On the cell division protein ZapC from Idiomarina loihiensis, a helical stretch lies beside a strand and its neighbouring loops. This is the surface covered by the antibody Fv followed here.

Target sequence: MESESHWLWLFNTESGKLSVKLSDTDVFDTPYKPSQLVNIHFNEQMMDIEDATTFQIVSETLEAYPADKMPCAPQNAALNATAWCRFGRPQMPQSWHFQKSDISEWPLERRLCELNSGFDQGLFLILDTDDEFATCLLLSEGMQLSAIKSLRQYHVIKVTLNRLLPATVDLALSAQSNWGQQLA

Starting design: VH: QVQLVQSGAEVKKPGASVKLSCKASGYTFTEYYINWVRQAPGKGLEWIARIYPGSGSTYYNEKFKGRATLTADKSTSTAYMQLSSLRSEDTAVYFCARDTPAYWLKGYFDYWGQGTTVTVSS VL: DIVMTQSPSSLSASVGDRVTITCKASQGIRSYVAWYQQKPGKAPKALIYSASYLQSGVPDRFTGSGSGTDFTLTISSLQPEDFADYFCQQHNSYPLTFGGGTKVEIK

All structures and outcomes are computed rather than measured, with each variant assessed from a model of its complex. HC and LC mark the antibody's heavy and light chains, each numbered sequentially. A variant's substitutions carry forward only if it becomes the current lead.

## Variant 1: HC A102R, LC Y53T

The starting design has no reliably modelled placement, so the contacts of HC A102 in CDR-H3 and LC Y53 in CDR-L2 are unknown. What do HC A102R and LC Y53T do together?

Predicted binding is greatly improved, and this becomes the current lead. HC R102 forms a salt bridge with target E50, while LC T53 rests against target I49 and hydrogen-bonds to target T53. Charge pairing and a compact polar side chain plausibly suit this helix, though neither substitution can be credited alone.

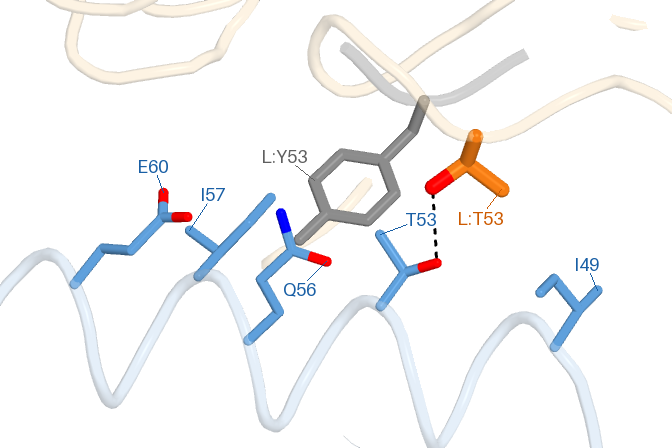
LC Y53T, with the old side chain gray and the new one orange, beside target I49, T53 and I57 in blue. Here and below, any dashes link polar atoms that lie close in one sampled model; a bond that most other predictions lack is treated as absent in the text.

## Variant 2: HC R102G, LC R30S

HC R102 pairs with target E50. LC R30, in CDR-L1, lies against target T61 and hydrogen-bonds to the target E109 backbone, but sits near the like-charged target R111. How do HC R102G and LC R30S fare?

The variant probably ranks lower. HC G102 makes no stable contact, and LC S30 only grazes target T61. Losing either arginine's interactions could be responsible.

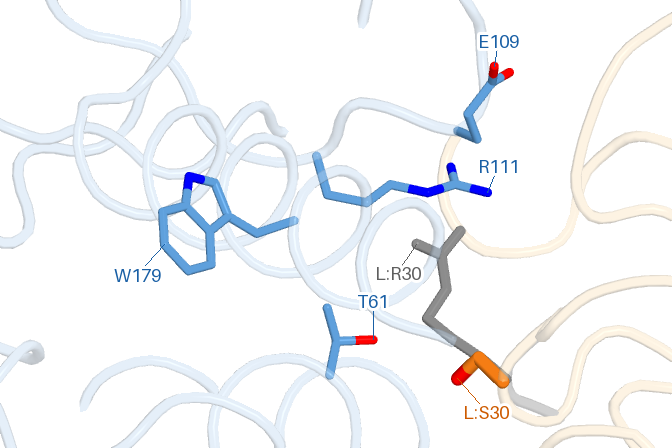
LC R30S with target T61, E109 and R111.

## Variant 3: LC R30S

What happens when LC R30S alone replaces the arginine that contacts target T61 and E109?

Predicted binding is reduced. The serine just brushes target E60, and LC Y32 loses its hydrogen bond to target R111, although HC Y59 and HC Y103 gain contacts. The arginine's reach and backbone hydrogen bond seem to outweigh any repulsion from target R111.

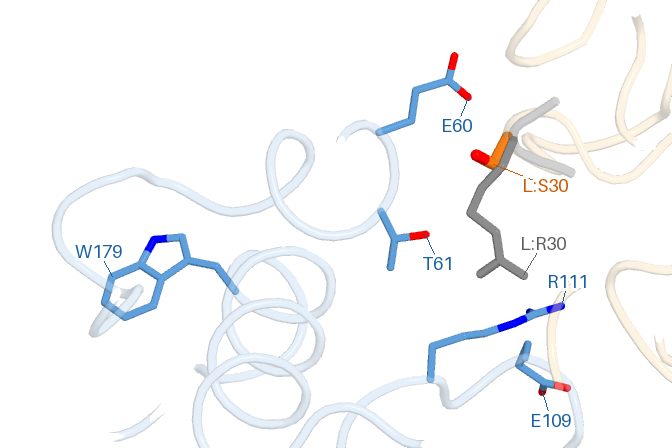
LC R30S with target E60, T61, E109 and R111.

## Variant 4: HC P101R, HC R102A, LC R30S

HC P101 has no stable contact, whereas HC R102 engages target E50 and LC R30 engages target T61 and E109. What follows when HC P101R and HC R102A move the arginine one position, alongside LC R30S?

Predicted binding is probably reduced. The antibody shifts, neither new HC residue holds a contact, and LC S30 only skims target E60 and T61. In this combination, an adjacent arginine apparently cannot stand in for HC R102.

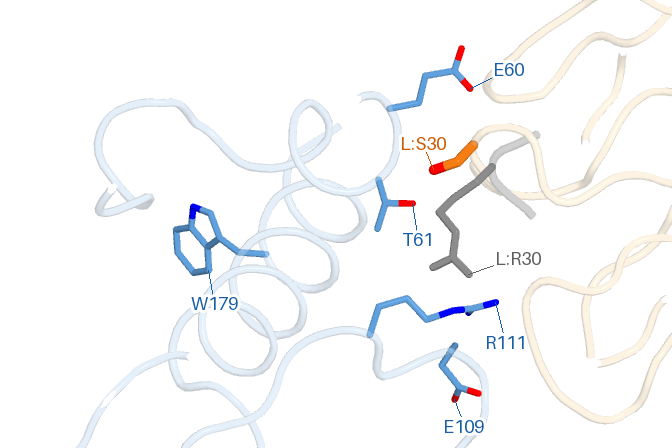
LC R30S near target E60, T61 and E109.

## Variant 5: LC S50A

LC S50, in CDR-L2, sits against target I57. Does removing its hydroxyl through LC S50A matter?

This variant ranks higher and becomes the current lead. Alanine touches the same target I57, so the likely reason is a better chemical match between a methyl group and a hydrophobic side chain.

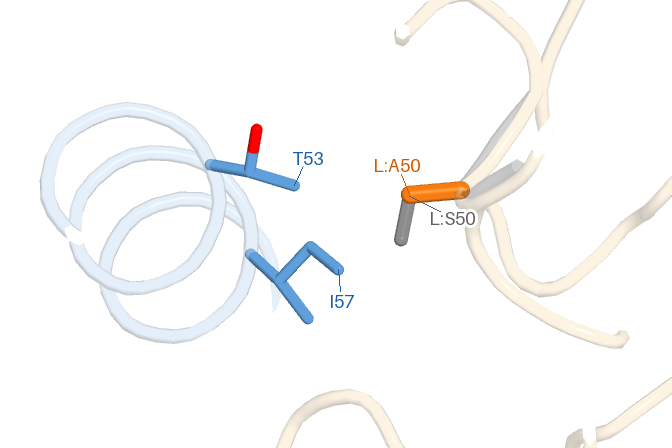
LC S50A with target T53 and I57.

## Variant 6: HC S57Y, HC K65Q

HC S57, in CDR-H2, hydrogen-bonds to target D131, while framework residue HC K65 has no lasting target contact. What comes of HC S57Y with HC K65Q?

The pair probably ranks below the current lead. HC Y57 lies against target D131 and E132, and HC Q65 remains unengaged. Other contacts form nearby, but HC R102 loses its salt bridge to target E50, and HC Y103 leaves target L127 and D128. Gains at the edge may come at the centre's expense.

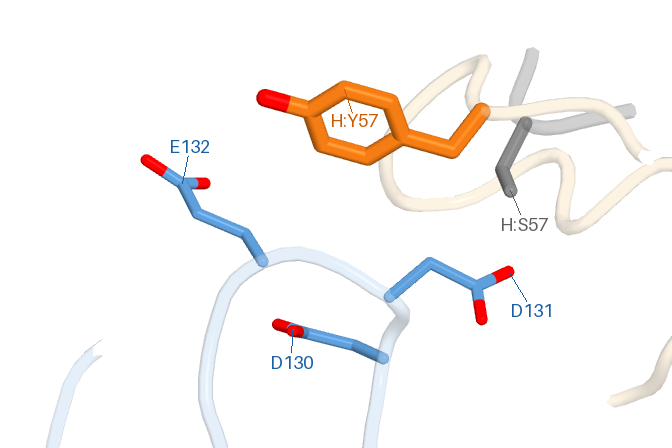
HC S57Y with target D130, D131 and E132.

## Variant 7: HC R102S, LC A50S

In the current lead, HC R102 forms salt bridges with target E50 and D51, and LC A50 touches target I57. Where do HC R102S and LC A50S leave the design?

Predicted binding is essentially unchanged, and the current lead stays. HC S102 grazes target T54, and LC S50 grazes target T53 and I57. A new hydrogen bond from the HC Y103 backbone to target R111 may compensate, but other packing is lost, and the contacts do not fully explain the tie.

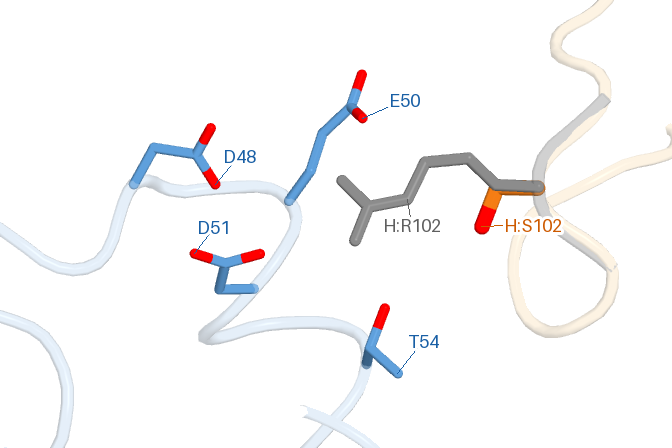
HC R102S with target E50, D51 and T54.

## Variant 8: HC R102K, LC L96Y

HC R102K keeps a positive charge facing target E50 and D51, while LC L96Y enlarges a CDR-L3 residue with no stable contact. How does this compare?

It ranks about level and is not carried forward. Lysine retains the salt bridge to target E50 only. LC Y96 reaches target L108, but HC K106 loses its contact there, so gains and losses may cancel.

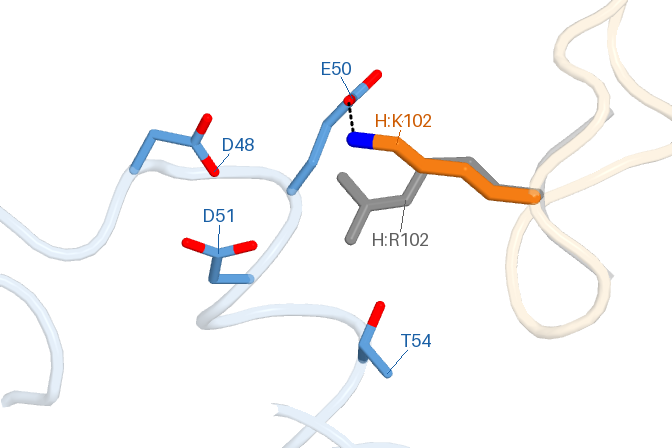
HC R102K with target D48, E50 and D51.

## Variant 9: HC R102A, LC R30S, LC H91Y

HC R102 pairs with target E50 and D51, LC R30 touches target T61, and LC H91 in CDR-L3 brushes target L108. What is the effect of HC R102A, LC R30S and LC H91Y?

Predicted binding is reduced. HC A102 holds no contact, and both new LC residues touch the target only lightly. Hydrogen bonds appear elsewhere, but HC W104 loses its contact with target T61 and its bond to the target I126 backbone. LC R30S, unfavorable alone, probably contributes.

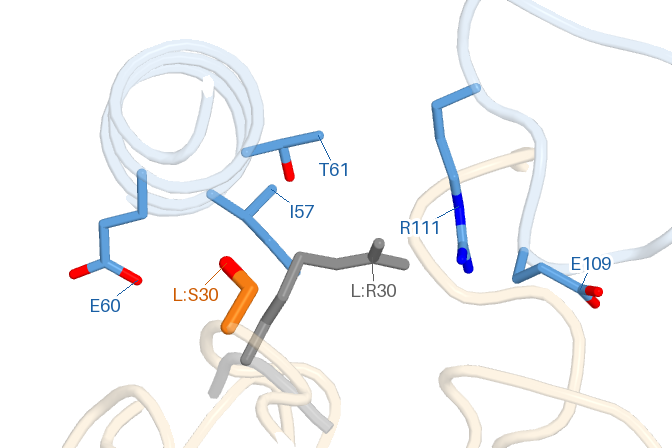
LC R30S with target I57, E60, T61 and R111.

## Variant 10: HC Y108W, LC A50S

HC Y108, in CDR-H3, grazes target E50, and LC A50 meets target I57. How does HC Y108W perform with LC A50S?

It probably ranks lower. HC W108 has no stable contact, LC S50 still meets target I57, and some packing against target L108 and R111 disappears. Restoring the hydroxyl is a plausible cause, given variant 5.

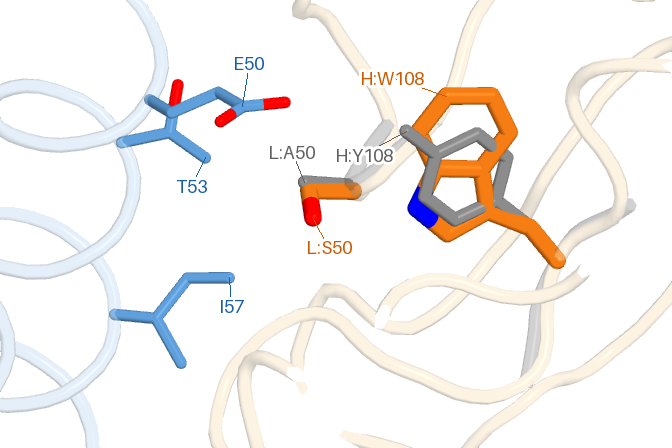
LC A50S and HC Y108W with target E50, T53 and I57.

## Variant 11: HC Y108W, LC G28D

HC Y108W again replaces the tyrosine that grazes target E50. What if its partner is LC G28D, at a CDR-L1 position without a steady contact?

Predicted binding is improved, making this the current lead. Neither new residue holds a target contact. The HC Y103 backbone gains a hydrogen bond to target R111, while LC Y32 stops packing against that residue. The contacts offer no clear explanation, though loop shape or overall charge might play a part.

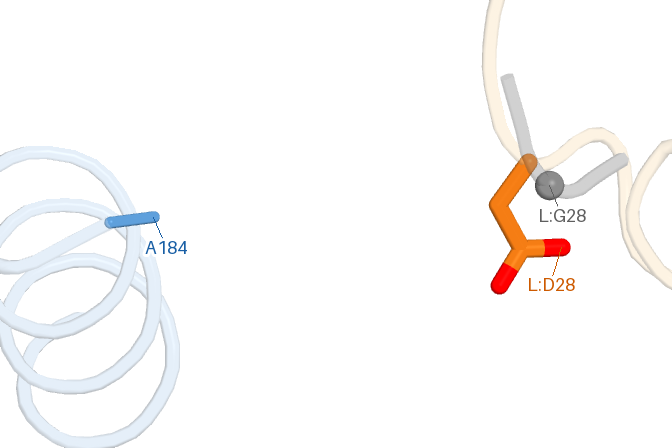
LC G28D with target A184.

## Variant 12: HC S57Y

HC S57 still hydrogen-bonds to target D131. What does HC S57Y do by itself?

Predicted binding is about the same, so serine stays. Tyrosine lies against target D131 and E132 and hydrogen-bonds to the latter, while HC Y103 loses contact with target T129. This looks like an even trade.

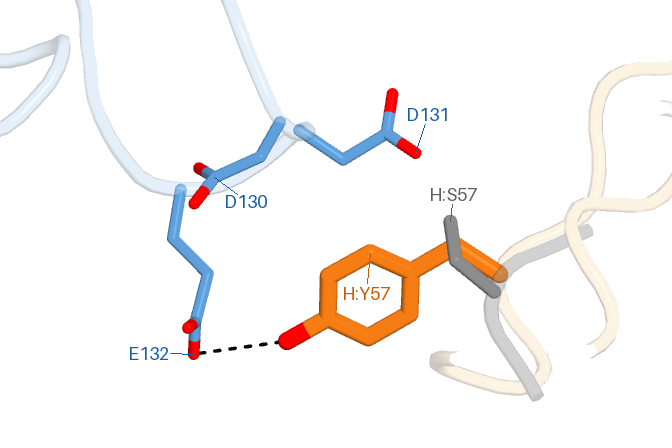
HC S57Y beside target D131 and E132.

## Variant 13: HC G54S, LC A50S

HC G54, in CDR-H2, makes no stable contact, and LC A50 rests on target I57. What results from HC G54S and LC A50S?

The variant ranks far lower. HC S54 remains unengaged and LC S50 still meets target I57. Hydrogen bonds from HC S57 to target D131 and LC S93 to target E109 vanish, while LC Q27 and LC D28 pick up target N178. Losing glycine's flexibility may compound the hydroxyl's cost, but HC G54S is not tested alone.

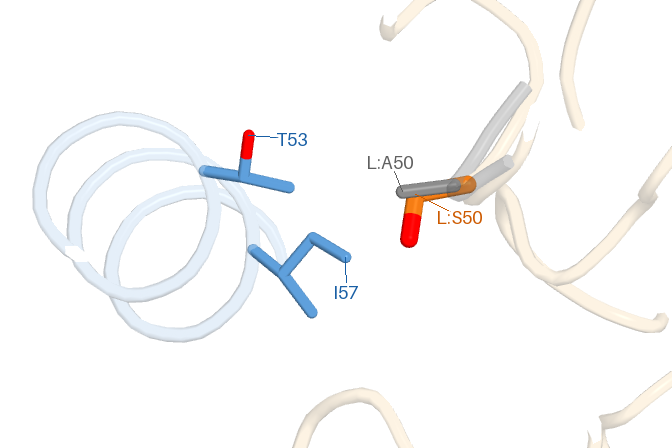
LC A50S with target T53 and I57.

## Variant 14: HC Y103W

HC Y103, in CDR-H3, contacts target L108, R111 and the strand from I126 to T129. How does the larger ring of HC Y103W fare?

It ranks about level, leaving the current lead in place. Tryptophan covers the same residues and hydrogen-bonds to target T129, but its backbone bond to target R111 is lost, as is the LC S93 bond to target E109. The site appears to accept either ring.

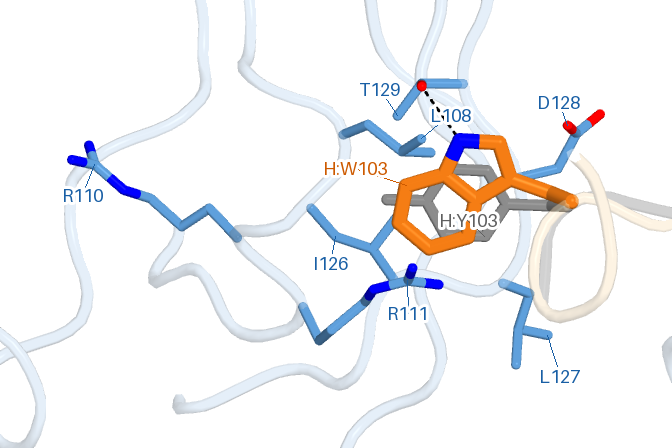
HC Y103W with target L108, R111 and I126 to T129.

## What the predictions favor

Variant 11 is the best overall and ranks far above the start. It carries HC A102R, HC Y108W, LC G28D, LC S50A and LC Y53T.

Final design: VH: QVQLVQSGAEVKKPGASVKLSCKASGYTFTEYYINWVRQAPGKGLEWIARIYPGSGSTYYNEKFKGRATLTADKSTSTAYMQLSSLRSEDTAVYFCARDTPRYWLKGWFDYWGQGTTVTVSS VL: DIVMTQSPSSLSASVGDRVTITCKASQDIRSYVAWYQQKPGKAPKALIYAASTLQSGVPDRFTGSGSGTDFTLTISSLQPEDFADYFCQQHNSYPLTFGGGTKVEIK

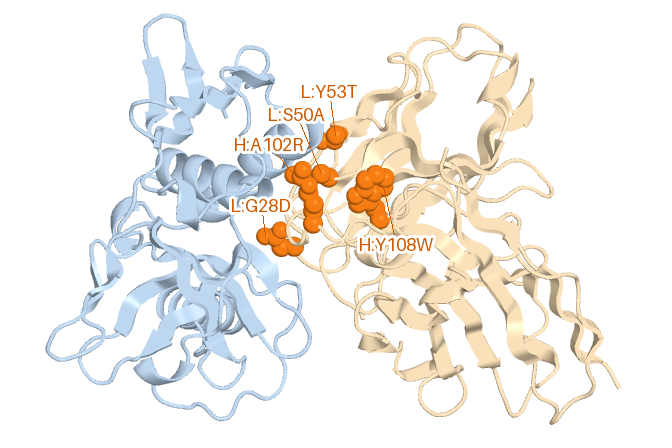
The final complex, with the target pale blue, the binder pale orange and side chains that differ from the start as orange spheres.

The confidently modelled interface centres on large aromatics. HC Y103 covers the target's strand and adjoining loop, and HC W104, never varied, spans target I57, V58, T61, L125 and L127.

Around them, the predictions favor a positive side chain at HC position 102 facing target E50 and D51, although one variant with serine there ties. They also favor small, nonpolar LC A50 against target I57, and long LC R30 reaching target T61 and E109. Compact LC T53 appears to suit the helix, and HC position 57 can hydrogen-bond through serine or tyrosine. HC W108 and LC D28 are supported only as a pair.

The predictions argue against shortening LC R30 to serine and against restoring the hydroxyl at LC position 50, especially together with HC G54S.